The target is an ABC transporter domain-containing protein from Spiralia, possibly a single domain of it.

Target sequence: MHRAHGKMMRKLIDENELSTLNLQWWRSQIGFVSQEPILFDATIKENIAYGDTSREVPFDEIQEAAKNANIHDFIISLPQQYETNVGSKGTQLSGGQKQRIAIARALIRNPKVLLLDEATSALDTENERIVQEALDQISKGRTTIVIAHRLSTIQNSDRICVLRRGHIVESGKHDELLTLKGYYYRLAQANK

Starting minibinder sequence: MSEEEKEKKEKKKEREELYIALAIYAYTKYVLKAKGKSEKEAIDTALEITSDPEILEKKVEALMKAEGVKTKEELMKKILQ

In silico complex, binder last:
Amino acid sequence: MHRAHGKMMRKLIDENELSTLNLQWWRSQIGFVSQEPILFDATIKENIAYGDTSREVPFDEIQEAAKNANIHDFIISLPQQYETNVGSKGTQLSGGQKQRIAIARALIRNPKVLLLDEATSALDTENERIVQEALDQISKGRTTIVIAHRLSTIQNSDRICVLRRGHIVESGKHDELLTLKGYYYRLAQANK
Amino acid sequence: MSEEEKEKKEKKKEREELYIALAIYAYTKYVLKAKGKSEKEAIDTALEITSDPEILEKKVEALMKAEGVKTKEELMKKILQ
């Protein structure tokens, strides 16, 4: 009766719980970082502050977000610092610098959940390491979900999920999933 | 529509569904932890919901209705801004 037990566990979560919860609050708790961040034709300060359009973000919070994203020292090294326009100059920033600005943007609302979609996959090795260090630091106290196709990116995660057609088909640690010889195992063999 | 445009559209649709499923996972985990469930209990329940296509689709439909949107693309945009 394992299937009946699984159905009992799902019944502990009332379908009405999503409808009875503050959906506006829930949406404000997700910070999103994509593979190819888009920087607006605006200052660095404005690009970071865009992460929370519900208020005028104090500059000290912008600076703190930039420090947590490991981009503050770079910004203050620029002649115009936080007032540097990245729209017309945005093409001069490295992918790692753009990514860390996007990370700072995602931090502004102080999210409980970080969703990282291939956030380091387009970076060279040095920039990948720098961005990954920033991500590791900001993940403390937050649920961090990493979407990646490179096993080295996710191999040491607390939990790896394999998704197909919009739902999770396998979940567990790296070694556990290898012993199942399912979808994750096949991905590991293809990446050898 | 070219084969390249078809493939890009299919990948975009898959990404939208992925983001929605992950948002439901994270939300379920957070709510259960806030209600005093252990980390393991919250994770196990979130996995059960997002691993069962019928349950997940019902949650997606309920969320779309609550948000007043008609497509998963509109839902994803509300979830991610």

Every structure and effect described here comes from computational prediction, not measurement.

What would you expect if Y27S+K78H were applied to the starting binder, our initial reference? Expect roughly unchanged binding. In helix 1, binder Tyr27 lies against target Leu18, Leu21 and Trp26, whereas the small serine reaches only Trp26, adding a hydrogen bond to it. In helix 4, binder Lys78 grazes target Arg27, and histidine makes a backbone hydrogen bond there. The new bonds may offset the lost packing. Neither substitution is kept.

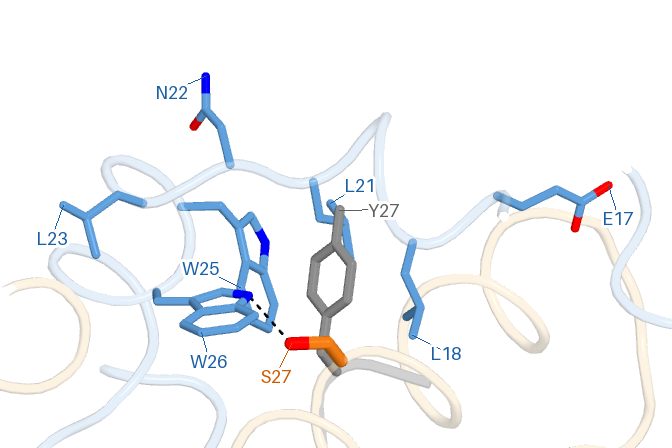
Y27S near target Leu18, Leu21 and Trp26, with the old side chain gray, the new one orange and target residues blue. Dashes in these pictures mark polar contacts in a single prediction; the text counts only contacts that most of the models share.

True or false: V31K weakens the binder's predicted hold on the target. False; it barely shifts. Binder Val31, in helix 1, only brushes target Leu21. The longer lysine rests against target Glu17 without forming a salt bridge, and binder Glu48 loses touch with target Arg10. This looks like an even trade of peripheral contacts, and the reference stands.

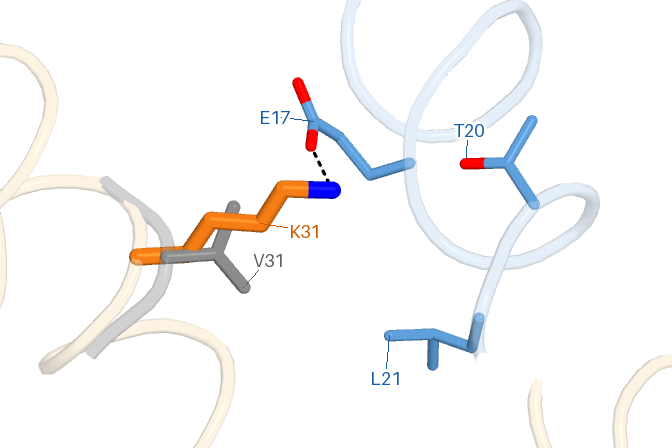
V31K with target Glu17, Thr20 and Leu21.

Is it correct to say that K35E outperforms the reference in predicted binding? Incorrect; performance is on par. Reversing the charge removes the salt bridge from binder Lys35, in helix 1, to target Glu17, and the glutamate finds no lasting partner. The bridge apparently contributes little, as is common for charge pairs exposed to water. Lys35 stays.

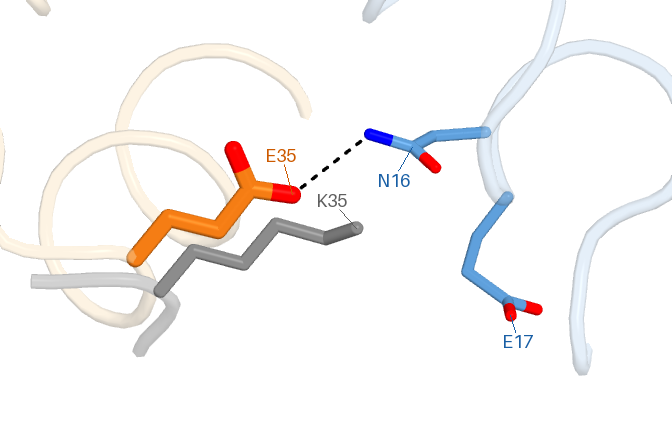
K35E beside target Asn16 and Glu17.

What is the modelled binding consequence of E48F? Essentially unaltered binding. Binder Glu48, in helix 2, leans on target Arg10, while phenylalanine spreads across Gly6, Met9, Arg10 and Ile13. Other contacts come and go, with binder Ala26 leaving target Val113 and binder Glu67 losing its salt bridge to target Arg27. Gains and losses may cancel, and the substitution is dropped.

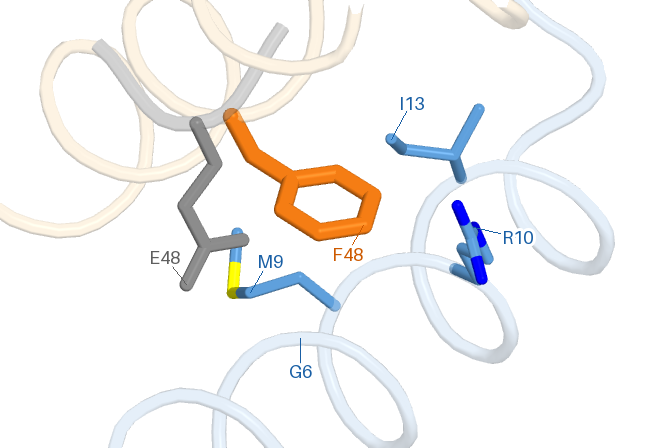
E48F with target Gly6, Met9, Arg10 and Ile13.

Does K59W enhance predicted binding to the target? No, it is about the same. In helix 3, binder Lys59 touches target Leu18, and the broad tryptophan ring adds Leu12 and Ile13. However, the binder repositions, separating its Leu56 from target His167 and its Leu63 from target Leu23. The new hydrophobic contact seems to come at the expense of existing ones, so the reference is retained.

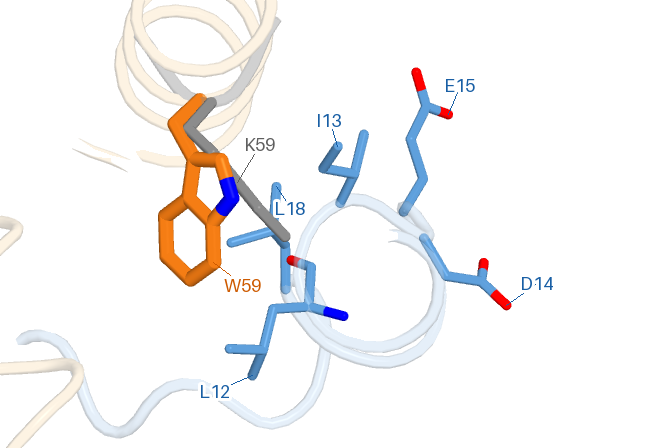
K59W with target Leu12, Ile13 and Leu18.

If L56F were the only difference from the reference, would predicted binding remain the same? No, it would decrease. Binder Leu56, in helix 3, sits against target His167. With phenylalanine, the binder cannot be placed reliably, so there are no new contacts to interpret. A rigid ring may fit poorly where leucine fits, and Leu56 stays.

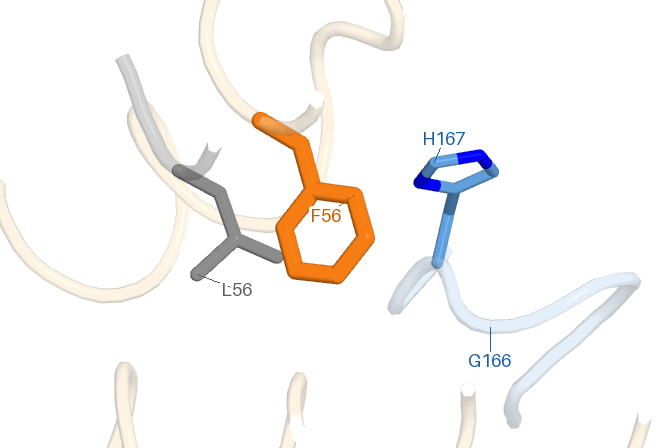
L56F near target Gly166 and His167.

What should we expect from L47W+E48G? Weaker binding, probably. In helix 2, binder Leu47 covers target Ile168 and Ser171, and binder Glu48 meets target Arg10. The variant's placement is too uncertain to read. Tryptophan could crowd the target strand and glycine could loosen the helix, but this step cannot separate the two. Both are discarded.

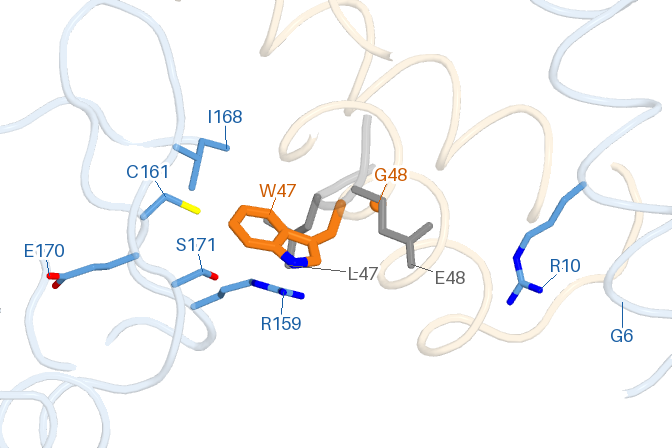
L47W+E48G with target Arg10, Ile168 and Ser171.

True or false: Y30L lowers predicted affinity. False; the modelled binding becomes stronger. Binder Tyr30, in helix 1, contacts target Trp25 and Lys112. Leucine keeps both and also reaches Trp26, although binder Leu63 parts from target Leu23. A compact, nonpolar side chain may nest against the tryptophans more easily than a tyrosine ring. This variant becomes the reference.

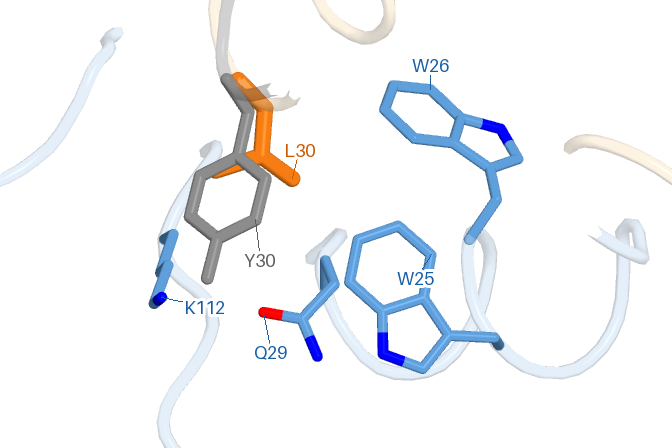
Y30L with target Trp25, Trp26 and Lys112.

Would it be correct to say that Y27V outperforms the reference in modelled binding? Correct; it does. Binder Tyr27 now spans target Leu18, Leu21, Trp25 and Trp26, while valine keeps only Trp26. The binder settles differently, bringing its Leu22 to target Leu115, its Ile24 to Trp26 and its Val31 to Trp25, and giving up the salt bridge to target Glu17.

Removing the ring plausibly lets helix 1 seat better. The earlier serine brought no gain, but it was polar, paired with another substitution and placed in a different background. Y27V is carried forward.

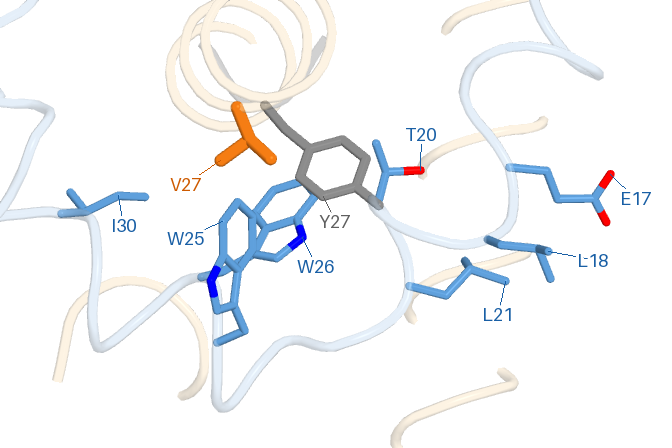
Y27V with target Leu18, Leu21, Trp25 and Trp26.

How would you summarise the computed effect of A23L+L63F? Enhanced binding. Binder Ala23, in helix 1, touches target Trp26, whereas leucine extends to Ile30 and Leu115. In helix 3, binder Phe63 meets target Trp26 as Leu63 did. Nearby, binder Tyr19 gains target Leu115 and binder Ala26 gains Ile145, while a few other contacts lapse. Fuller coverage of this hydrophobic surface is a likely explanation, though neither substitution is tested alone. Both join the reference.

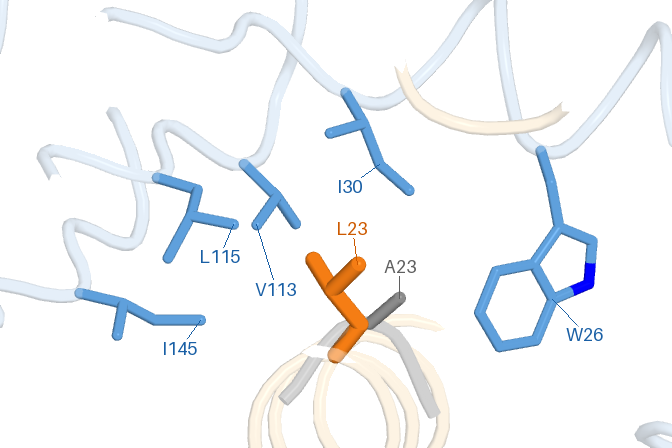
A23L with target Trp26, Ile30 and Leu115.

Does T45V+I55Y strengthen predicted binding? No, it is effectively unaltered. In helix 2, binder Thr45 contacts target Ile13, and the nonpolar valine adds Met9 and Leu12. In helix 3, tyrosine reaches target Ile13, where binder Ile55 had no regular partner. Binder Asp52 also forms a salt bridge with target Arg10. As with E48F, covering more of the target's N-terminal stretch seems to earn little, and the pair is left out.

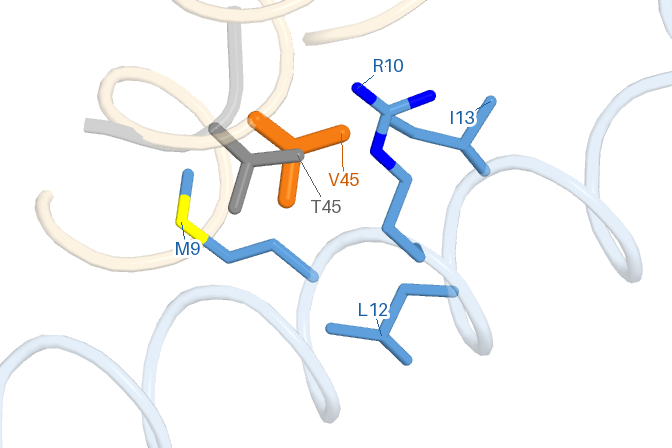
T45V with target Met9, Leu12 and Ile13.

If I43N+L47Y were all that differed from the reference, would modelled binding hold steady? No, it would fall sharply. In helix 2, binder Ile43 skims target Arg159, a contact asparagine loses. Binder Tyr47 still covers target Ile168 and Ser171, but the binder moves: its Arg15 loses a salt bridge to target Glu118, its Tyr19 leaves Leu115 and its Leu22 leaves Leu163. New contacts along helix 1 apparently do not compensate.

Both variants with an aromatic residue at binder position 47 fare poorly, suggesting limited room, although each carries a second substitution. The reference is unchanged.

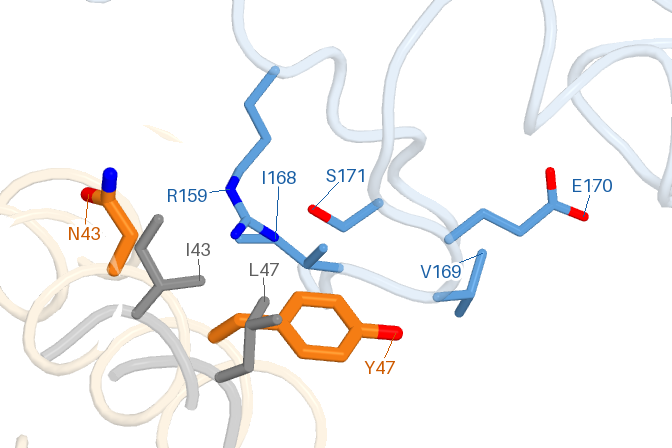
I43N+L47Y with target Arg159, Ile168 and Ser171.

What would you expect if L18I+E41M were applied to the reference? Expect much the same binding. Binder Leu18, in helix 1, touches target Ile147 and Leu163, and isoleucine keeps only Leu163. In helix 2, binder Glu41 meets target Met9, and methionine adds His5. Either these small changes balance or neither matters much. They are not adopted.

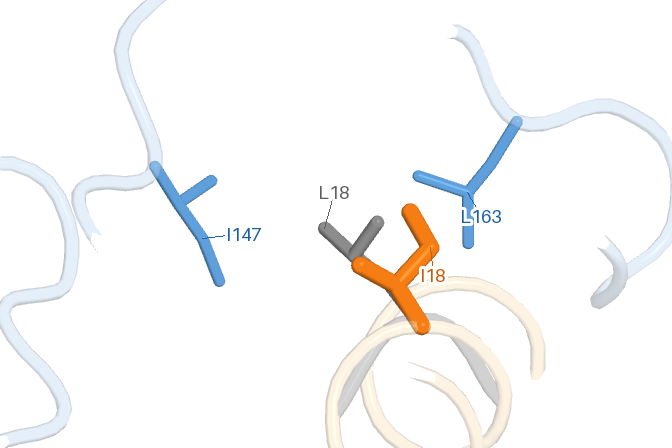
L18I with target Ile147 and Leu163.

True or false: K35N makes the design a weaker predicted binder. True, and by a large margin. By this step binder Lys35 has no persistent target partner, and asparagine has none either. Elsewhere, binder Ile24 leaves target Leu18, binder Thr45 leaves target Ile13, and binder Lys78 loses its backbone hydrogen bond to target Arg27.

The local contacts do not explain so large a drop. Asparagine suits helices less well than lysine or the glutamate tolerated earlier, so an effect on the binder's shape is possible. Lys35 remains.

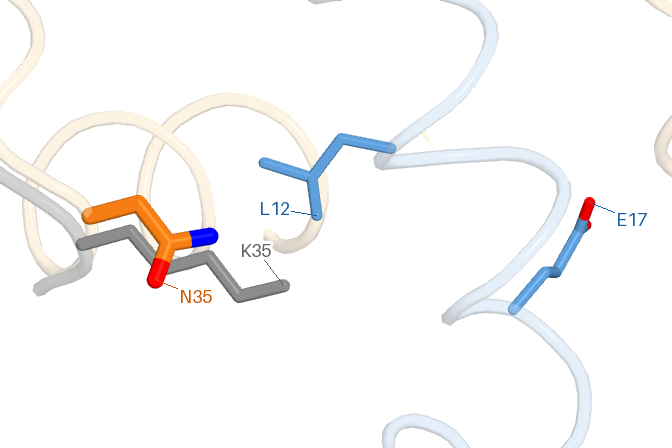
K35N near target Leu12 and Glu17.

Is it correct that I49W beats the reference in computed binding? Incorrect; it underperforms. Binder Ile49, in helix 2, rests on target Ile13, and tryptophan reaches Leu18 as well. Meanwhile binder Ile24 loses that same target Leu18, and binder Gln81 loses its backbone hydrogen bond to target Arg109. The bulky ring may displace more useful contact than it supplies, so Ile49 is kept.

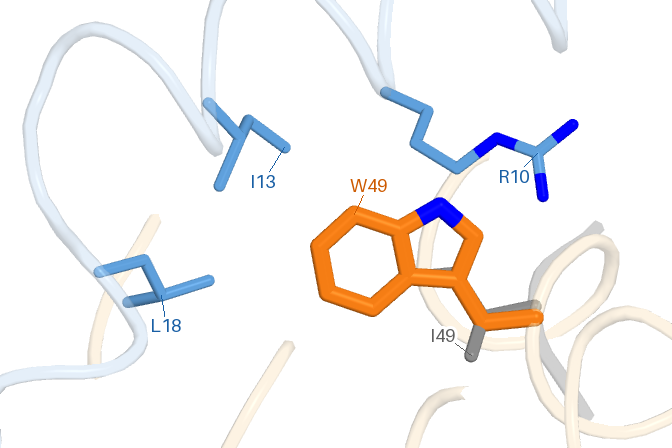
I49W with target Arg10, Ile13 and Leu18.

What is the predicted consequence of L23I+V27Y? Reduced binding. Binder Leu23 reaches target Ile30 and Leu115, but isoleucine, branched nearer the backbone, meets only Trp26. Binder Val27 sits on target Trp25 and Trp26, and the restored tyrosine swaps Trp25 for Leu18. The binder shifts, taking its Tyr19 off target Leu115 and its Leu22 off Leu163. The pair seems to undo the seating of helix 1 achieved earlier, though the blame cannot be divided. Neither is retained.

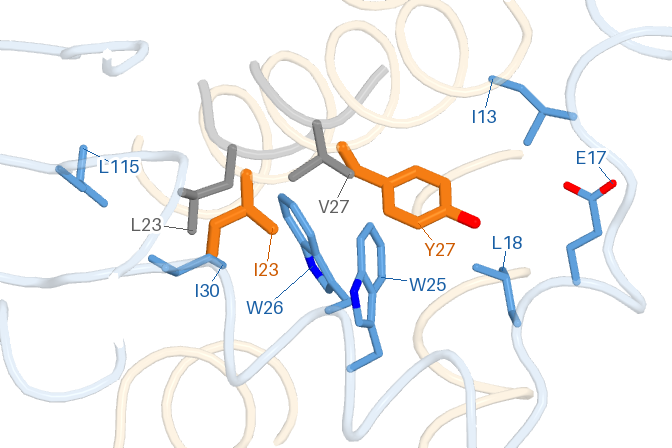
L23I+V27Y with target Leu18, Trp25, Trp26, Ile30 and Leu115.

Does T50F+I55Q improve modelled binding? No, it greatly reduces it. Binder Thr50, in helix 2, lies against target Ile168, with a hydrogen bond between their backbones. Phenylalanine touches target Leu163 and Ile168 but loses that bond. Binder position 55 stays out of regular contact with either side chain.

The binder moves and makes new polar contacts to target Thr143 and Arg159, but its Leu18 and Leu22 both lose target Leu163. The ring may be wedging the helices off this strand, although the glutamine could contribute. The reference stands.

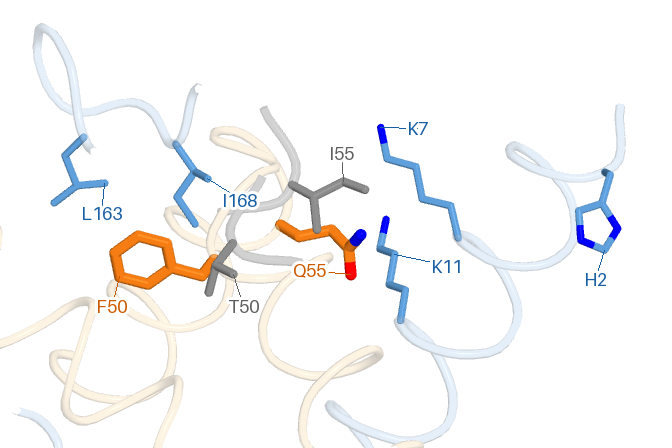
T50F+I55Q with target Lys7, Lys11, Leu163 and Ile168.

With L18Q+K78L as the only differences from the reference, would predicted binding stay the same? No, it would increase. Binder Gln18 keeps target Leu163 but gives up Ile147, as isoleucine did. Binder Leu78, like Lys78, touches target Leu23 and makes a backbone hydrogen bond to Arg27. Binder Ile24 and Thr45 lose their contacts with target Leu18 and Ile13, respectively.

These contacts do not explain the gain. Leucine may suit target Leu23 better than a charged lysine does, but neither substitution is isolated. Both are kept.

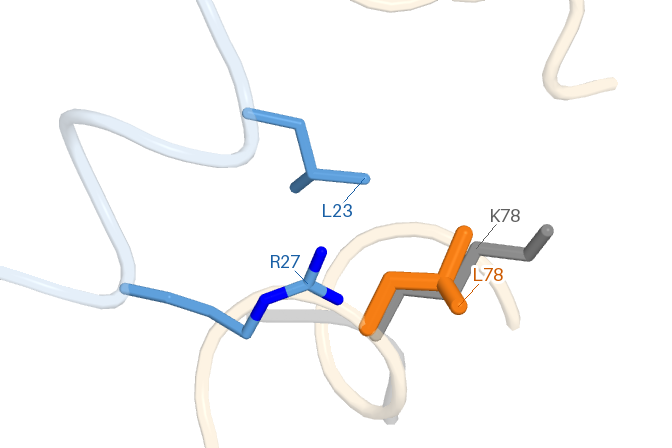
K78L with target Leu23 and Arg27.

The best design overall therefore carries L18Q+A23L+Y27V+Y30L+L63F+K78L. Its predicted binding is far stronger than that of the starting design, and its interface is modelled with confidence.

Final sequence: MSEEEKEKKEKKKEREEQYIALLIYAVTKLVLKAKGKSEKEAIDTALEITSDPEILEKKVEAFMKAEGVKTKEELMKLILQ

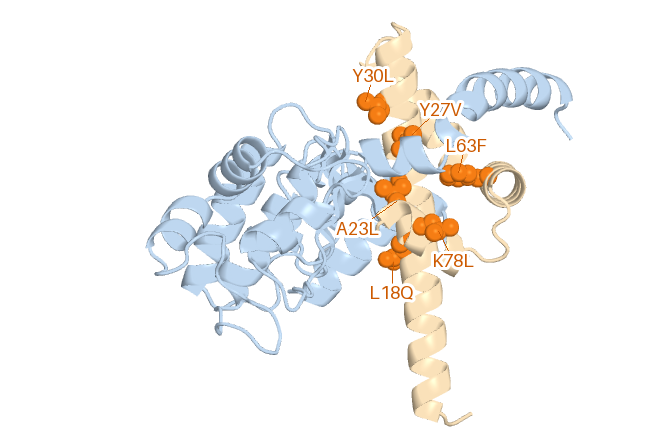
The whole final complex, with the target pale blue, the binder pale orange and side chains that differ from the start as orange spheres.

For this target, the predictions favor a largely nonpolar face on binder helix 1. Binder Tyr19 covers target Phe32, Leu115 and Ile147 and hydrogen-bonds to Asp117, while binder Leu22 and Ala26 lie along the strands bearing target Val113, Ile145, Ile147 and Leu163. These binder residues are never varied, so their role is inferred from contacts. Leucine at binder position 23 reaches target Ile30 and Leu115. The clearest preferences are for aliphatic side chains over tyrosine at binder positions 27 and 30: valine against target Trp25 and Trp26, and leucine, which ends up against target Gln29 and Lys112.

On one flank, the predictions favor hydrophobic binder residues Phe63, Leu78 and Ile79 around target Leu23 and Trp26, with binder Leu80 on target Phe32 and Leu115. On the other, they favor keeping binder Leu47, Thr50, Ser51, Pro53 and Leu56 beside target His167, Ile168 and Ser171, preserving the hydrogen bonds to the Ile168 backbone.

They disfavor asparagine at binder position 35 and large rings at 49 and 56, and probably at 47 and 50, where rings appear only in paired substitutions. Extra contact with the target's N-terminal stretch brings no predicted gain.